User: The site on bacterial phosphopantetheine adenylyltransferase mixes greasy side chains, exposed backbone and charges of both signs. How can a small helical binder suit all of these?

The target is MKRIAVFPGSFDPITKGHTDVVMRAIDLFDHIYIAVGINSQKKVLYSAEKRIKWLETIFKDYPSVQIRQFEGLTASFCSQIGAQYILRGIRNATDFDYEKTISQINHTLQQNLETVFLISRPELSQLRMKLF

The starting binder is DEKKEFKRKIRKFLDSAEAEEAVDQLDKIYKLFKKVKSNGGSPRTVSELMRLAIKLYQQFERYYKEHGDGELEELLPLFRKLIEDILQIIQFRD

The two are predicted to dock like this:
């Protein structure tokens, strides 16, 4: 059975912290979807088109990584594409409390969905740097 | 509005003591959710909102399983929708 993960986020913009999470997970899964969440009620810095293009450029040489956009809940998107895993990064204890809560809800919504966390490297834990 | 309808159905389907406890918790949830919607909320406010929402959902789910009550069938979808609405606002922190 293929191990398919979704890495969801706004990616507004993509950061070195985001790319670090994907690169560290690339051999843990057969496929990773980087899923750009679209919510018309949230202000964004950059258009979805720009954010997707940047992600496609960054990961162009990694065929197991694909970029998608979606609206609505991450758990629903995972069901649509047959993903069993949500991949997230944890920078600090506050992040963990937040992400733990989200993961518990997602598991309640879909019992076959698991969240995998990667802990940020110390030099990346406080970055807000844009890759471009 | 959705909150008033939710409260009405809680009071319709639960015993009066349990109904008022649930309505009180729901009021706290909606108060926190309104704050989060208007200004994003602090990480602690968001965590508290979700903790309360999950706790109340799990209490209703346990009550439904224990009593096998088809009338509670109307409450669980309302709770699921509330949790989904909250999640759509908060599911990403970049």
């Amino acid at each position: 059975m293929k191990r398919i993960a979704v890495f969801p986020g706004s990616f507004d913009p993509i950061t070195k912290g985001h790319t670090d999470v994907v690169m560290r997970a690339i051999d843990l899964f057969d496929h990773i979807y980087i899923a750009v969440g679209i919510n018309s009620q949230k202000k964004v810095l950059y258009s979805a088109e720009k954010r997707i293009k940047w992600l496609e450029t960054i990961f162009k040489d990694y065929p197991s990584v694909q970029i998608r956009q979606f609206e609505g809940l991450t758990a629903s998107f995972c069901s649509q594409i047959g993903a069993q895993y949500i991949l997230r990064g944890i920078r600090n204890a506050t992040d963990f409390d937040y992400e733990k809560t989200i993961s518990q809800i997602n598991h309640t919504l879909q019992q076959n969905l698991e969240t995998v966390f990667l802990i940020s490297r110390p030099e990346l834990s406080q970055l807000r740097m844009k890759l471009f | 509005d959705e909150k008033k309808e939710f409260k009405r159905k809680i009071r319709k389907f639960l015993d009066s003591a349990e109904a008022e406890e649930a309505v009180d918790q729901l009021d706290k949830i909606y108060k926190l959710f309104k704050k989060v919607k208007s200004n994003g909320g602090s990480p602690r406010t968001v965590s508290e909102l979700m903790r309360l929402a999950i706790k109340l959902y799990q209490q209703f789910e346990r009550y439904y399983k224990e009593h096998g009550d088809g009338e509670l069938e109307e409450l669980l979808p309302l709770f699921r929708k509330l949790i989904e609405d909250i999640l759509q606002i908060i599911q990403f922190r970049d």

Expert: Its third and fourth helices and its tail meet the site, and each candidate alters the working design, the best so far. All structures, gains, losses and ties here are computed, not measured.

User: Were the binder to carry aspartate in place of Pro43, how would it fare?

Expert: Likely on par, so proline stays. This third-helix residue loses its touch on the target's Thr94, which apparently matters little.

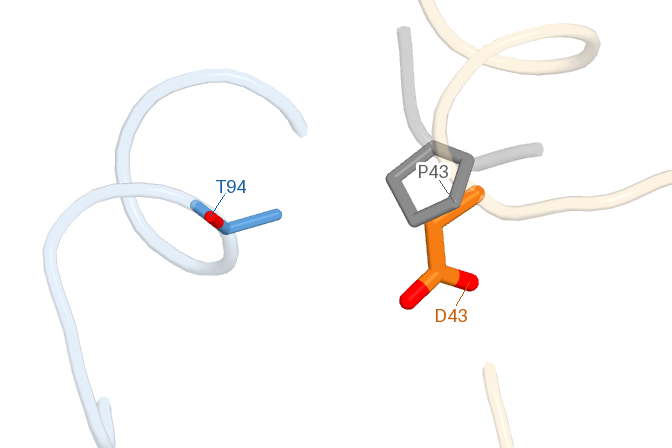
Aspartate in place of Pro43 near Thr94, with the old side chain gray, the new orange and the target blue. Dashes in these pictures mark polar contacts in a single prediction; some don't hold up in repeat predictions, and the text doesn't count them.

User: Does lysine in place of Val46, on that helix, make a stronger predicted partner?

Expert: Yes, and it joins the working design. Both residues lie against the target's Tyr98. The benefit may be indirect: the binder's Arg93 now reaches the target's Asp95 and Gly89 backbone, although its Tyr57 leaves the target's Thr108.

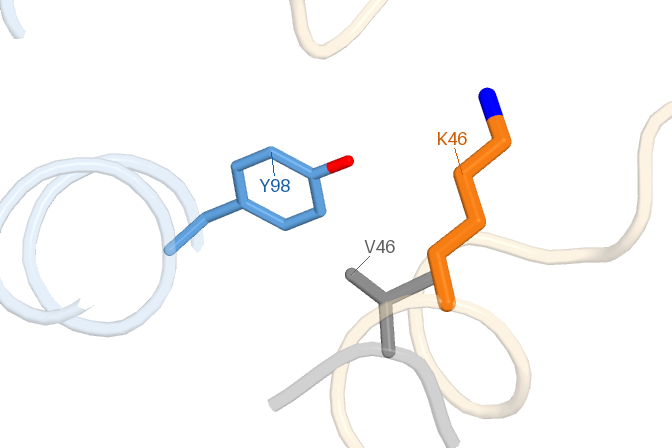
Lysine in place of Val46, beside the target's Tyr98.

User: Is glutamine in place of Arg93, in the tail, likely to strengthen binding?

Expert: No, it probably weakens it. Arginine forms salt bridges with the target's Asp95 and Glu99, despite the positive Arg88 and Arg91 nearby. Glutamine hydrogen-bonds to Asp95 but loses the charge pairing and the bond to Gly89.

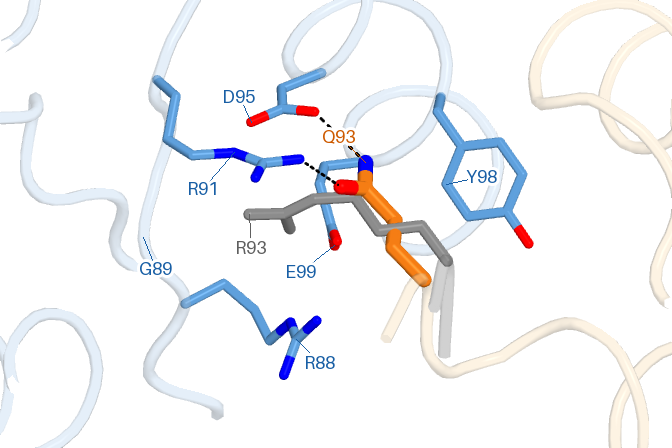
Glutamine in place of Arg93, near the target's Gly89, Asp95 and Glu99.

User: How would valine in place of Phe92, next door, fare?

Expert: Likely far worse. The ring rests against the target's Pro8, Gly9 and Phe70. Valine keeps Gly9 and picks up Ser10 and Lys42, but seems too short to fill that space.

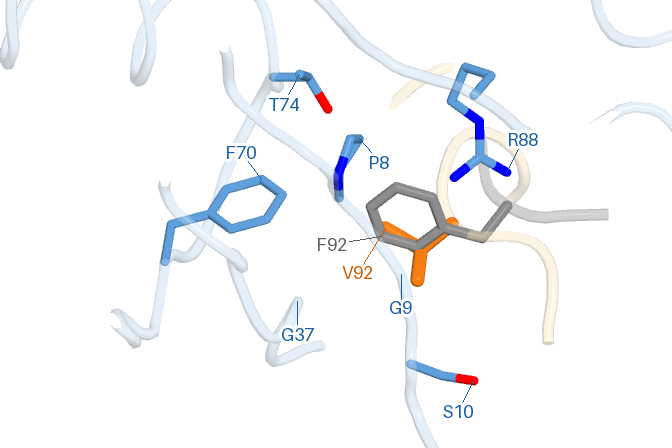
Valine in place of Phe92, among the target's Pro8, Gly9, Ser10 and Phe70.

User: Does histidine in place of Arg93 give the target a stronger partner?

Expert: No, a weaker one is predicted. Histidine hydrogen-bonds to the target's Arg91, Asp95 and Glu99, but it is mostly uncharged, and these bonds apparently cannot replace salt bridges.

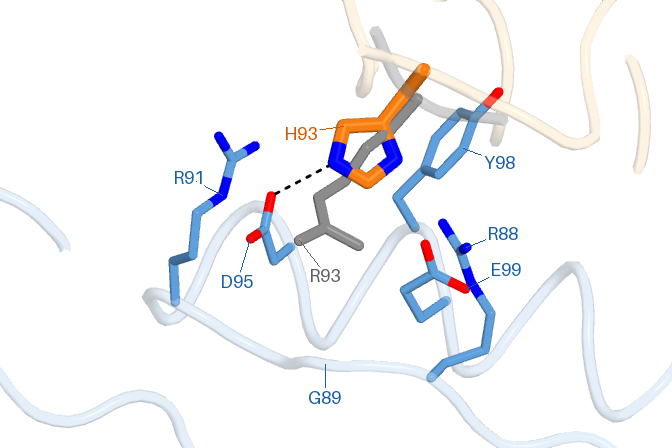
Histidine in place of Arg93, near the target's Arg91, Asp95 and Glu99.

User: Is aspartate in place of Arg93 likely to help?

Expert: No, it probably weakens binding. It pairs with the target's Arg91 but puts negative charge beside Asp95, and the binder's Gln88 loses its backbone bond to the target's Asn39.

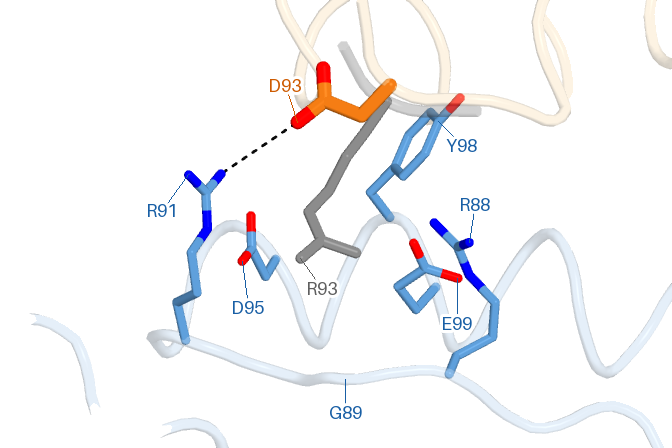
Aspartate in place of Arg93, near the target's Arg91 and Asp95.

User: What would lysine in place of Glu84, on the fourth helix, do?

Expert: Likely improve binding, so it is carried forward. Lysine keeps glutamate's contact with the target's Leu73 and adds Leu109, perhaps because its longer hydrocarbon stem suits leucines.

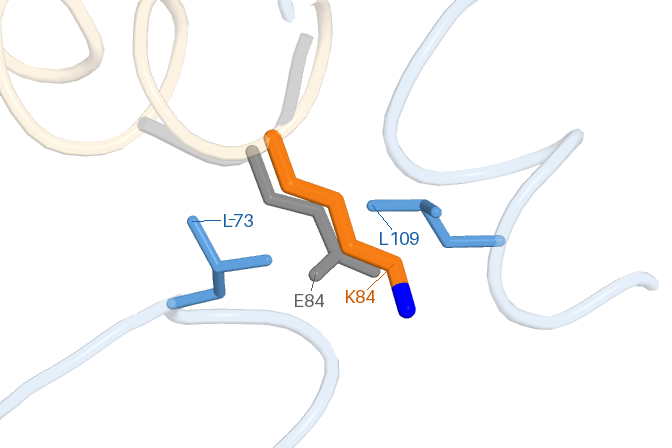
Lysine in place of Glu84, with the target's Leu73 and Leu109.

User: Does methionine in place of Arg93 make a stronger partner?

Expert: No, the prediction is weaker. Methionine still lies along the target's Asp95 and Tyr98, but the salt bridges and Gly89 bond disappear, as does the binder's Lys84 contact with Leu109. Length without charge seems insufficient.

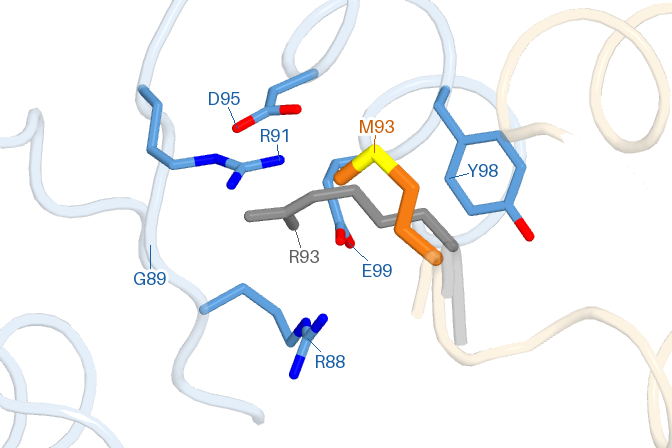
Methionine in place of Arg93, near the target's Asp95, Tyr98 and Glu99.

User: Is lysine in place of Asp24 likely to strengthen binding?

Expert: No, it is probably neutral, and aspartate stays. Neither residue makes lasting contact with the target from this spot on the second helix.

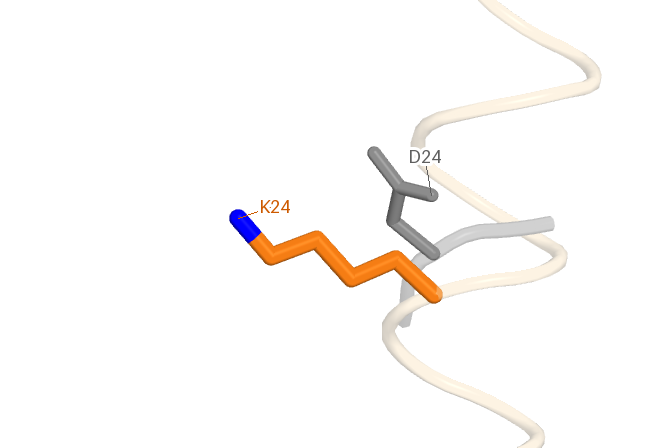
Lysine in place of Asp24, with no target residue close enough to draw.

User: How would aspartate in place of Phe92 compare?

Expert: Likely worse. It gains a hydrogen bond to the target's Ser10 and a salt bridge with Lys42, but abandons Pro8, Gly9, Gly37 and Phe70. Like valine, it suggests that polar links cannot make up for the ring.

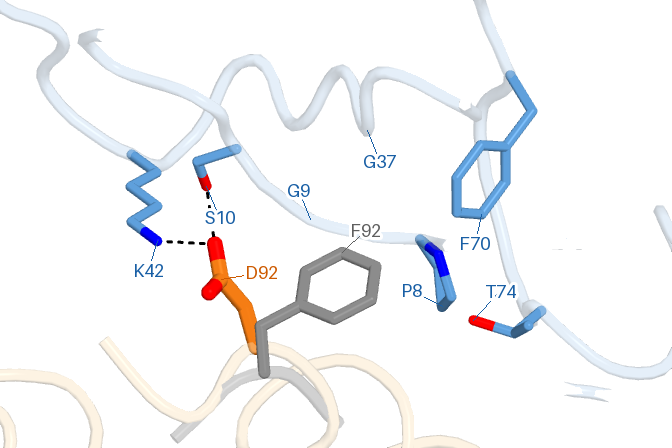
Aspartate in place of Phe92, near the target's Ser10, Lys42 and Phe70.

User: Does leucine in place of Ile90, late in the fourth helix, make a stronger partner?

Expert: No, an equivalent one is expected, so isoleucine stays. The backbone bond to the target's Tyr98 survives, while contact with Ile102 goes. The binder may compensate: its Met50 reaches both residues, and its Arg51 pairs with the target's Asp97.

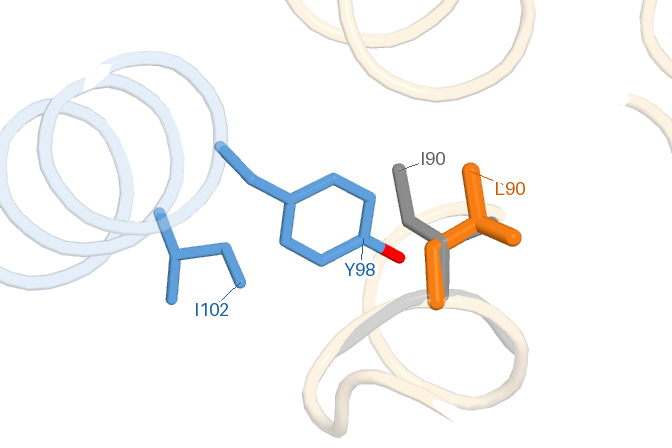
Leucine in place of Ile90, beside the target's Tyr98 and Ile102.

User: Is tryptophan in place of Ile90 likely to help?

Expert: No, it probably weakens binding. It also keeps the Tyr98 bond and cedes Ile102 to the binder's Met50, but now the binder's Lys84 leaves the target's Leu109. The bulky ring may shift the helix.

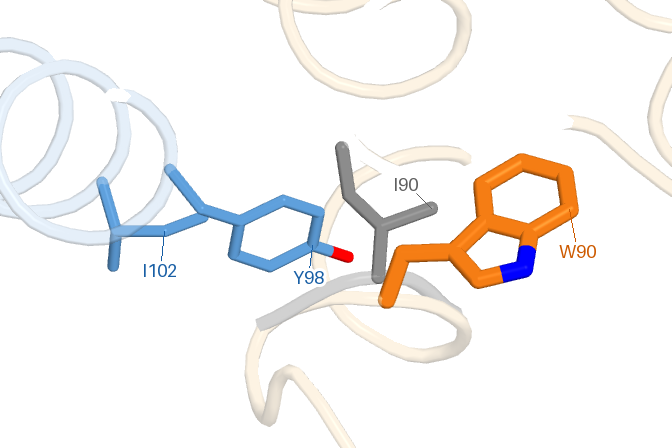
Tryptophan in place of Ile90, beside the target's Tyr98 and Ile102.

User: Were that helix to carry methionine in place of Leu87, how would it fare?

Expert: Likely worse. Methionine keeps the target's Leu73 and Ile102 and adds Ile105, while the binder's Lys84 loses Leu109. Compact, branched leucine may fit this greasy patch better than a flexible chain.

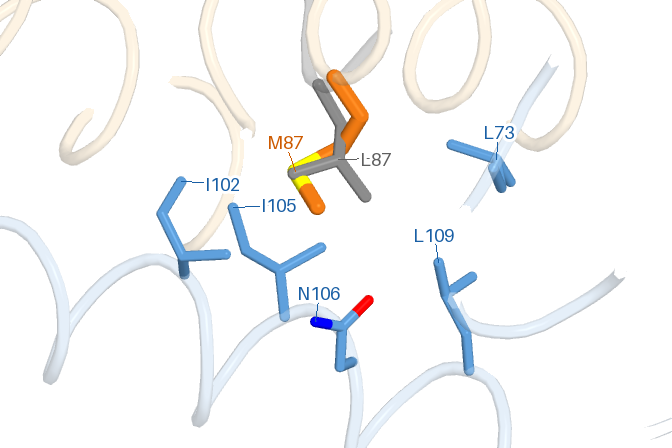
Methionine in place of Leu87, among the target's Leu73, Ile102 and Ile105.

User: Does leucine in place of Ser47, on the third helix, make a stronger partner?

Expert: Yes, a stronger one is predicted, and it enters the working design. Serine only grazes the target's Tyr98, whereas leucine settles against Asp97, Tyr98 and Thr101, plausibly filling a gap with nonpolar surface.

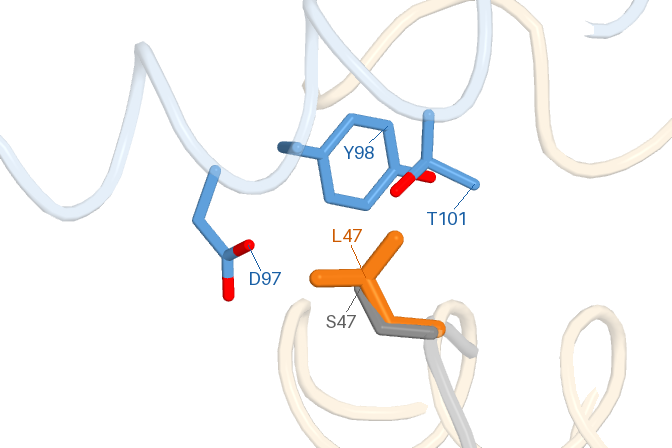
Leucine in place of Ser47, against the target's Asp97, Tyr98 and Thr101.

User: Is lysine in place of Gln91, at the fourth helix's end, likely to strengthen binding?

Expert: No, it probably weakens it greatly. Glutamine hydrogen-bonds to the target's Gly72 backbone and to Thr74's backbone and side chain. Lysine keeps Gly72 but loses Thr74, perhaps because its tip can only donate hydrogen bonds, while an amide also accepts them. The binder's Leu47 and Leu87 lose contacts too.

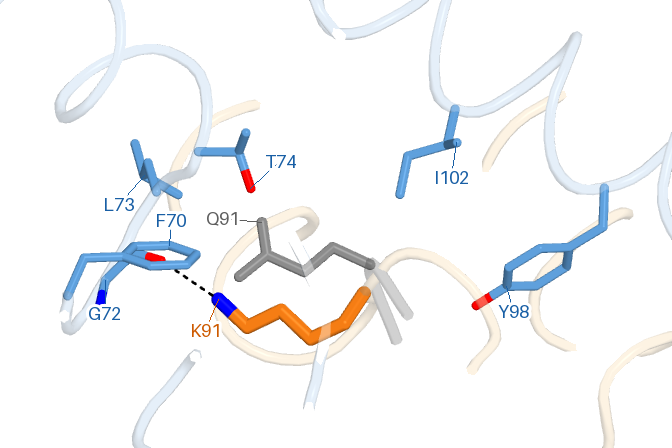
Lysine in place of Gln91, near the target's Gly72 and Thr74.

User: How would leucine in place of Ile54, on the third helix, fare?

Expert: Likely worse. Leucine keeps the target's Ile105 and adds Gln104, while the binder's Ile89 leaves the target's Gln41. These contacts offer no clear explanation.

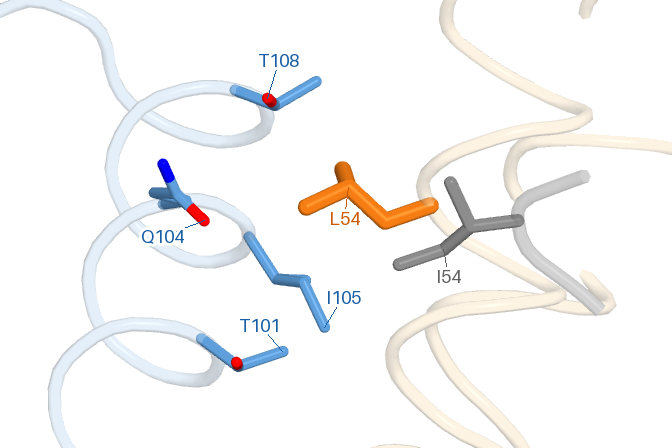
Leucine in place of Ile54, beside the target's Gln104 and Ile105.

User: In the current working design, does aspartate in place of Pro43 make a stronger partner?

Expert: No, a much weaker one is predicted, though this mutation was neutral earlier. Proline now lies against the target's Tyr98. Aspartate does too, but the binder's Leu47 loses Tyr98 and its Leu87 loses the target's Ile102. A charge here may unsettle the packing that has developed since.

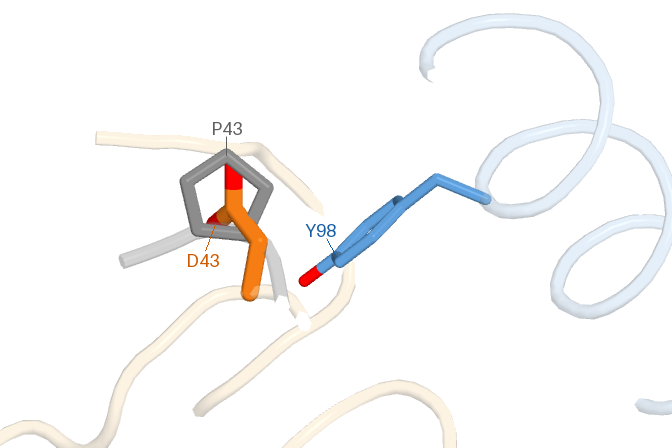
Aspartate in place of Pro43, beside the target's Tyr98.

User: Is lysine in place of Arg80, on the fourth helix, likely to help?

Expert: No, it is probably neutral, so arginine stays. Neither holds a contact with the target, and the binder's Leu47 leaves the target's Asp97 at no evident cost.

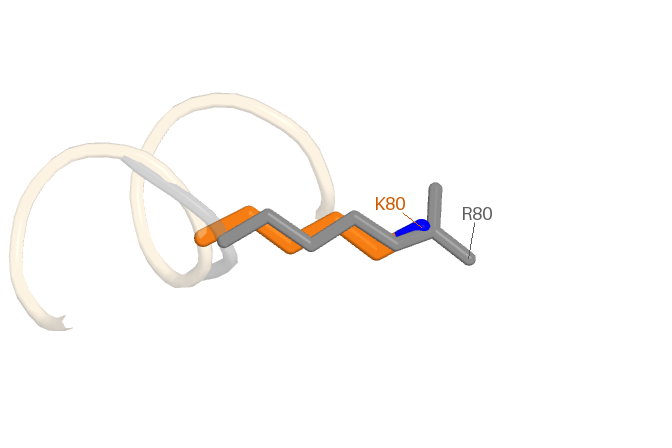
Lysine in place of Arg80, with no target residue close enough to draw.

User: Which design comes out best overall?

Expert: The one with lysine in place of Val46, leucine in place of Ser47 and lysine in place of Glu84. It is predicted to bind far better than the start, with a confidently modelled interface.

Its sequence is DEKKEFKRKIRKFLDSAEAEEAVDQLDKIYKLFKKVKSNGGSPRTKLELMRLAIKLYQQFERYYKEHGDGELEELLPLFRKLIKDILQIIQFRD

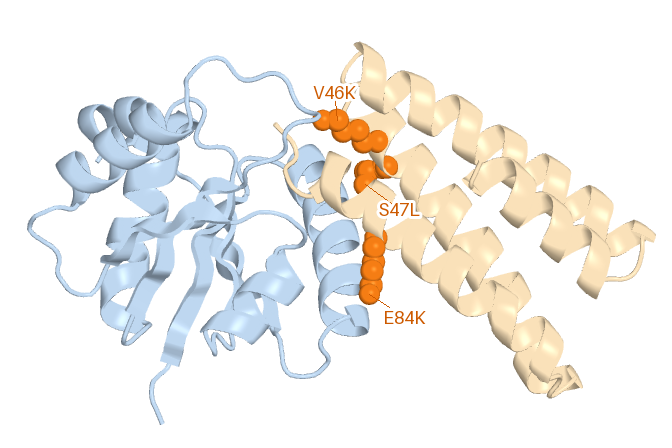
The final complex, with the target pale blue, the binder pale orange and the mutated side chains as orange spheres.

User: What does this target want from a binder?

Expert: The predictions favor an aromatic ring at binder position 92, against the target's Pro8, Gly9, Gly37 and Phe70; an amide at 91 for Gly72 and Thr74; and a long, positive side chain at 93 for Asp95 and Glu99.

Along the target's helical face, they favor the binder's Pro43, Lys46 and Leu47 around Tyr98, with Ile54, Leu87 and isoleucine or leucine at 90 by the Ile102 and Ile105 patch. Lysine at 84 suits the target's Leu73 and Leu109.

They disfavor small residues at 92, lysine at 91, neutral or acidic residues at 93, tryptophan at 90, methionine at 87 and leucine at 54. Aspartate at 43 is also disfavored once that position meets Tyr98, so a harmless mutation needs rechecking after its surroundings change.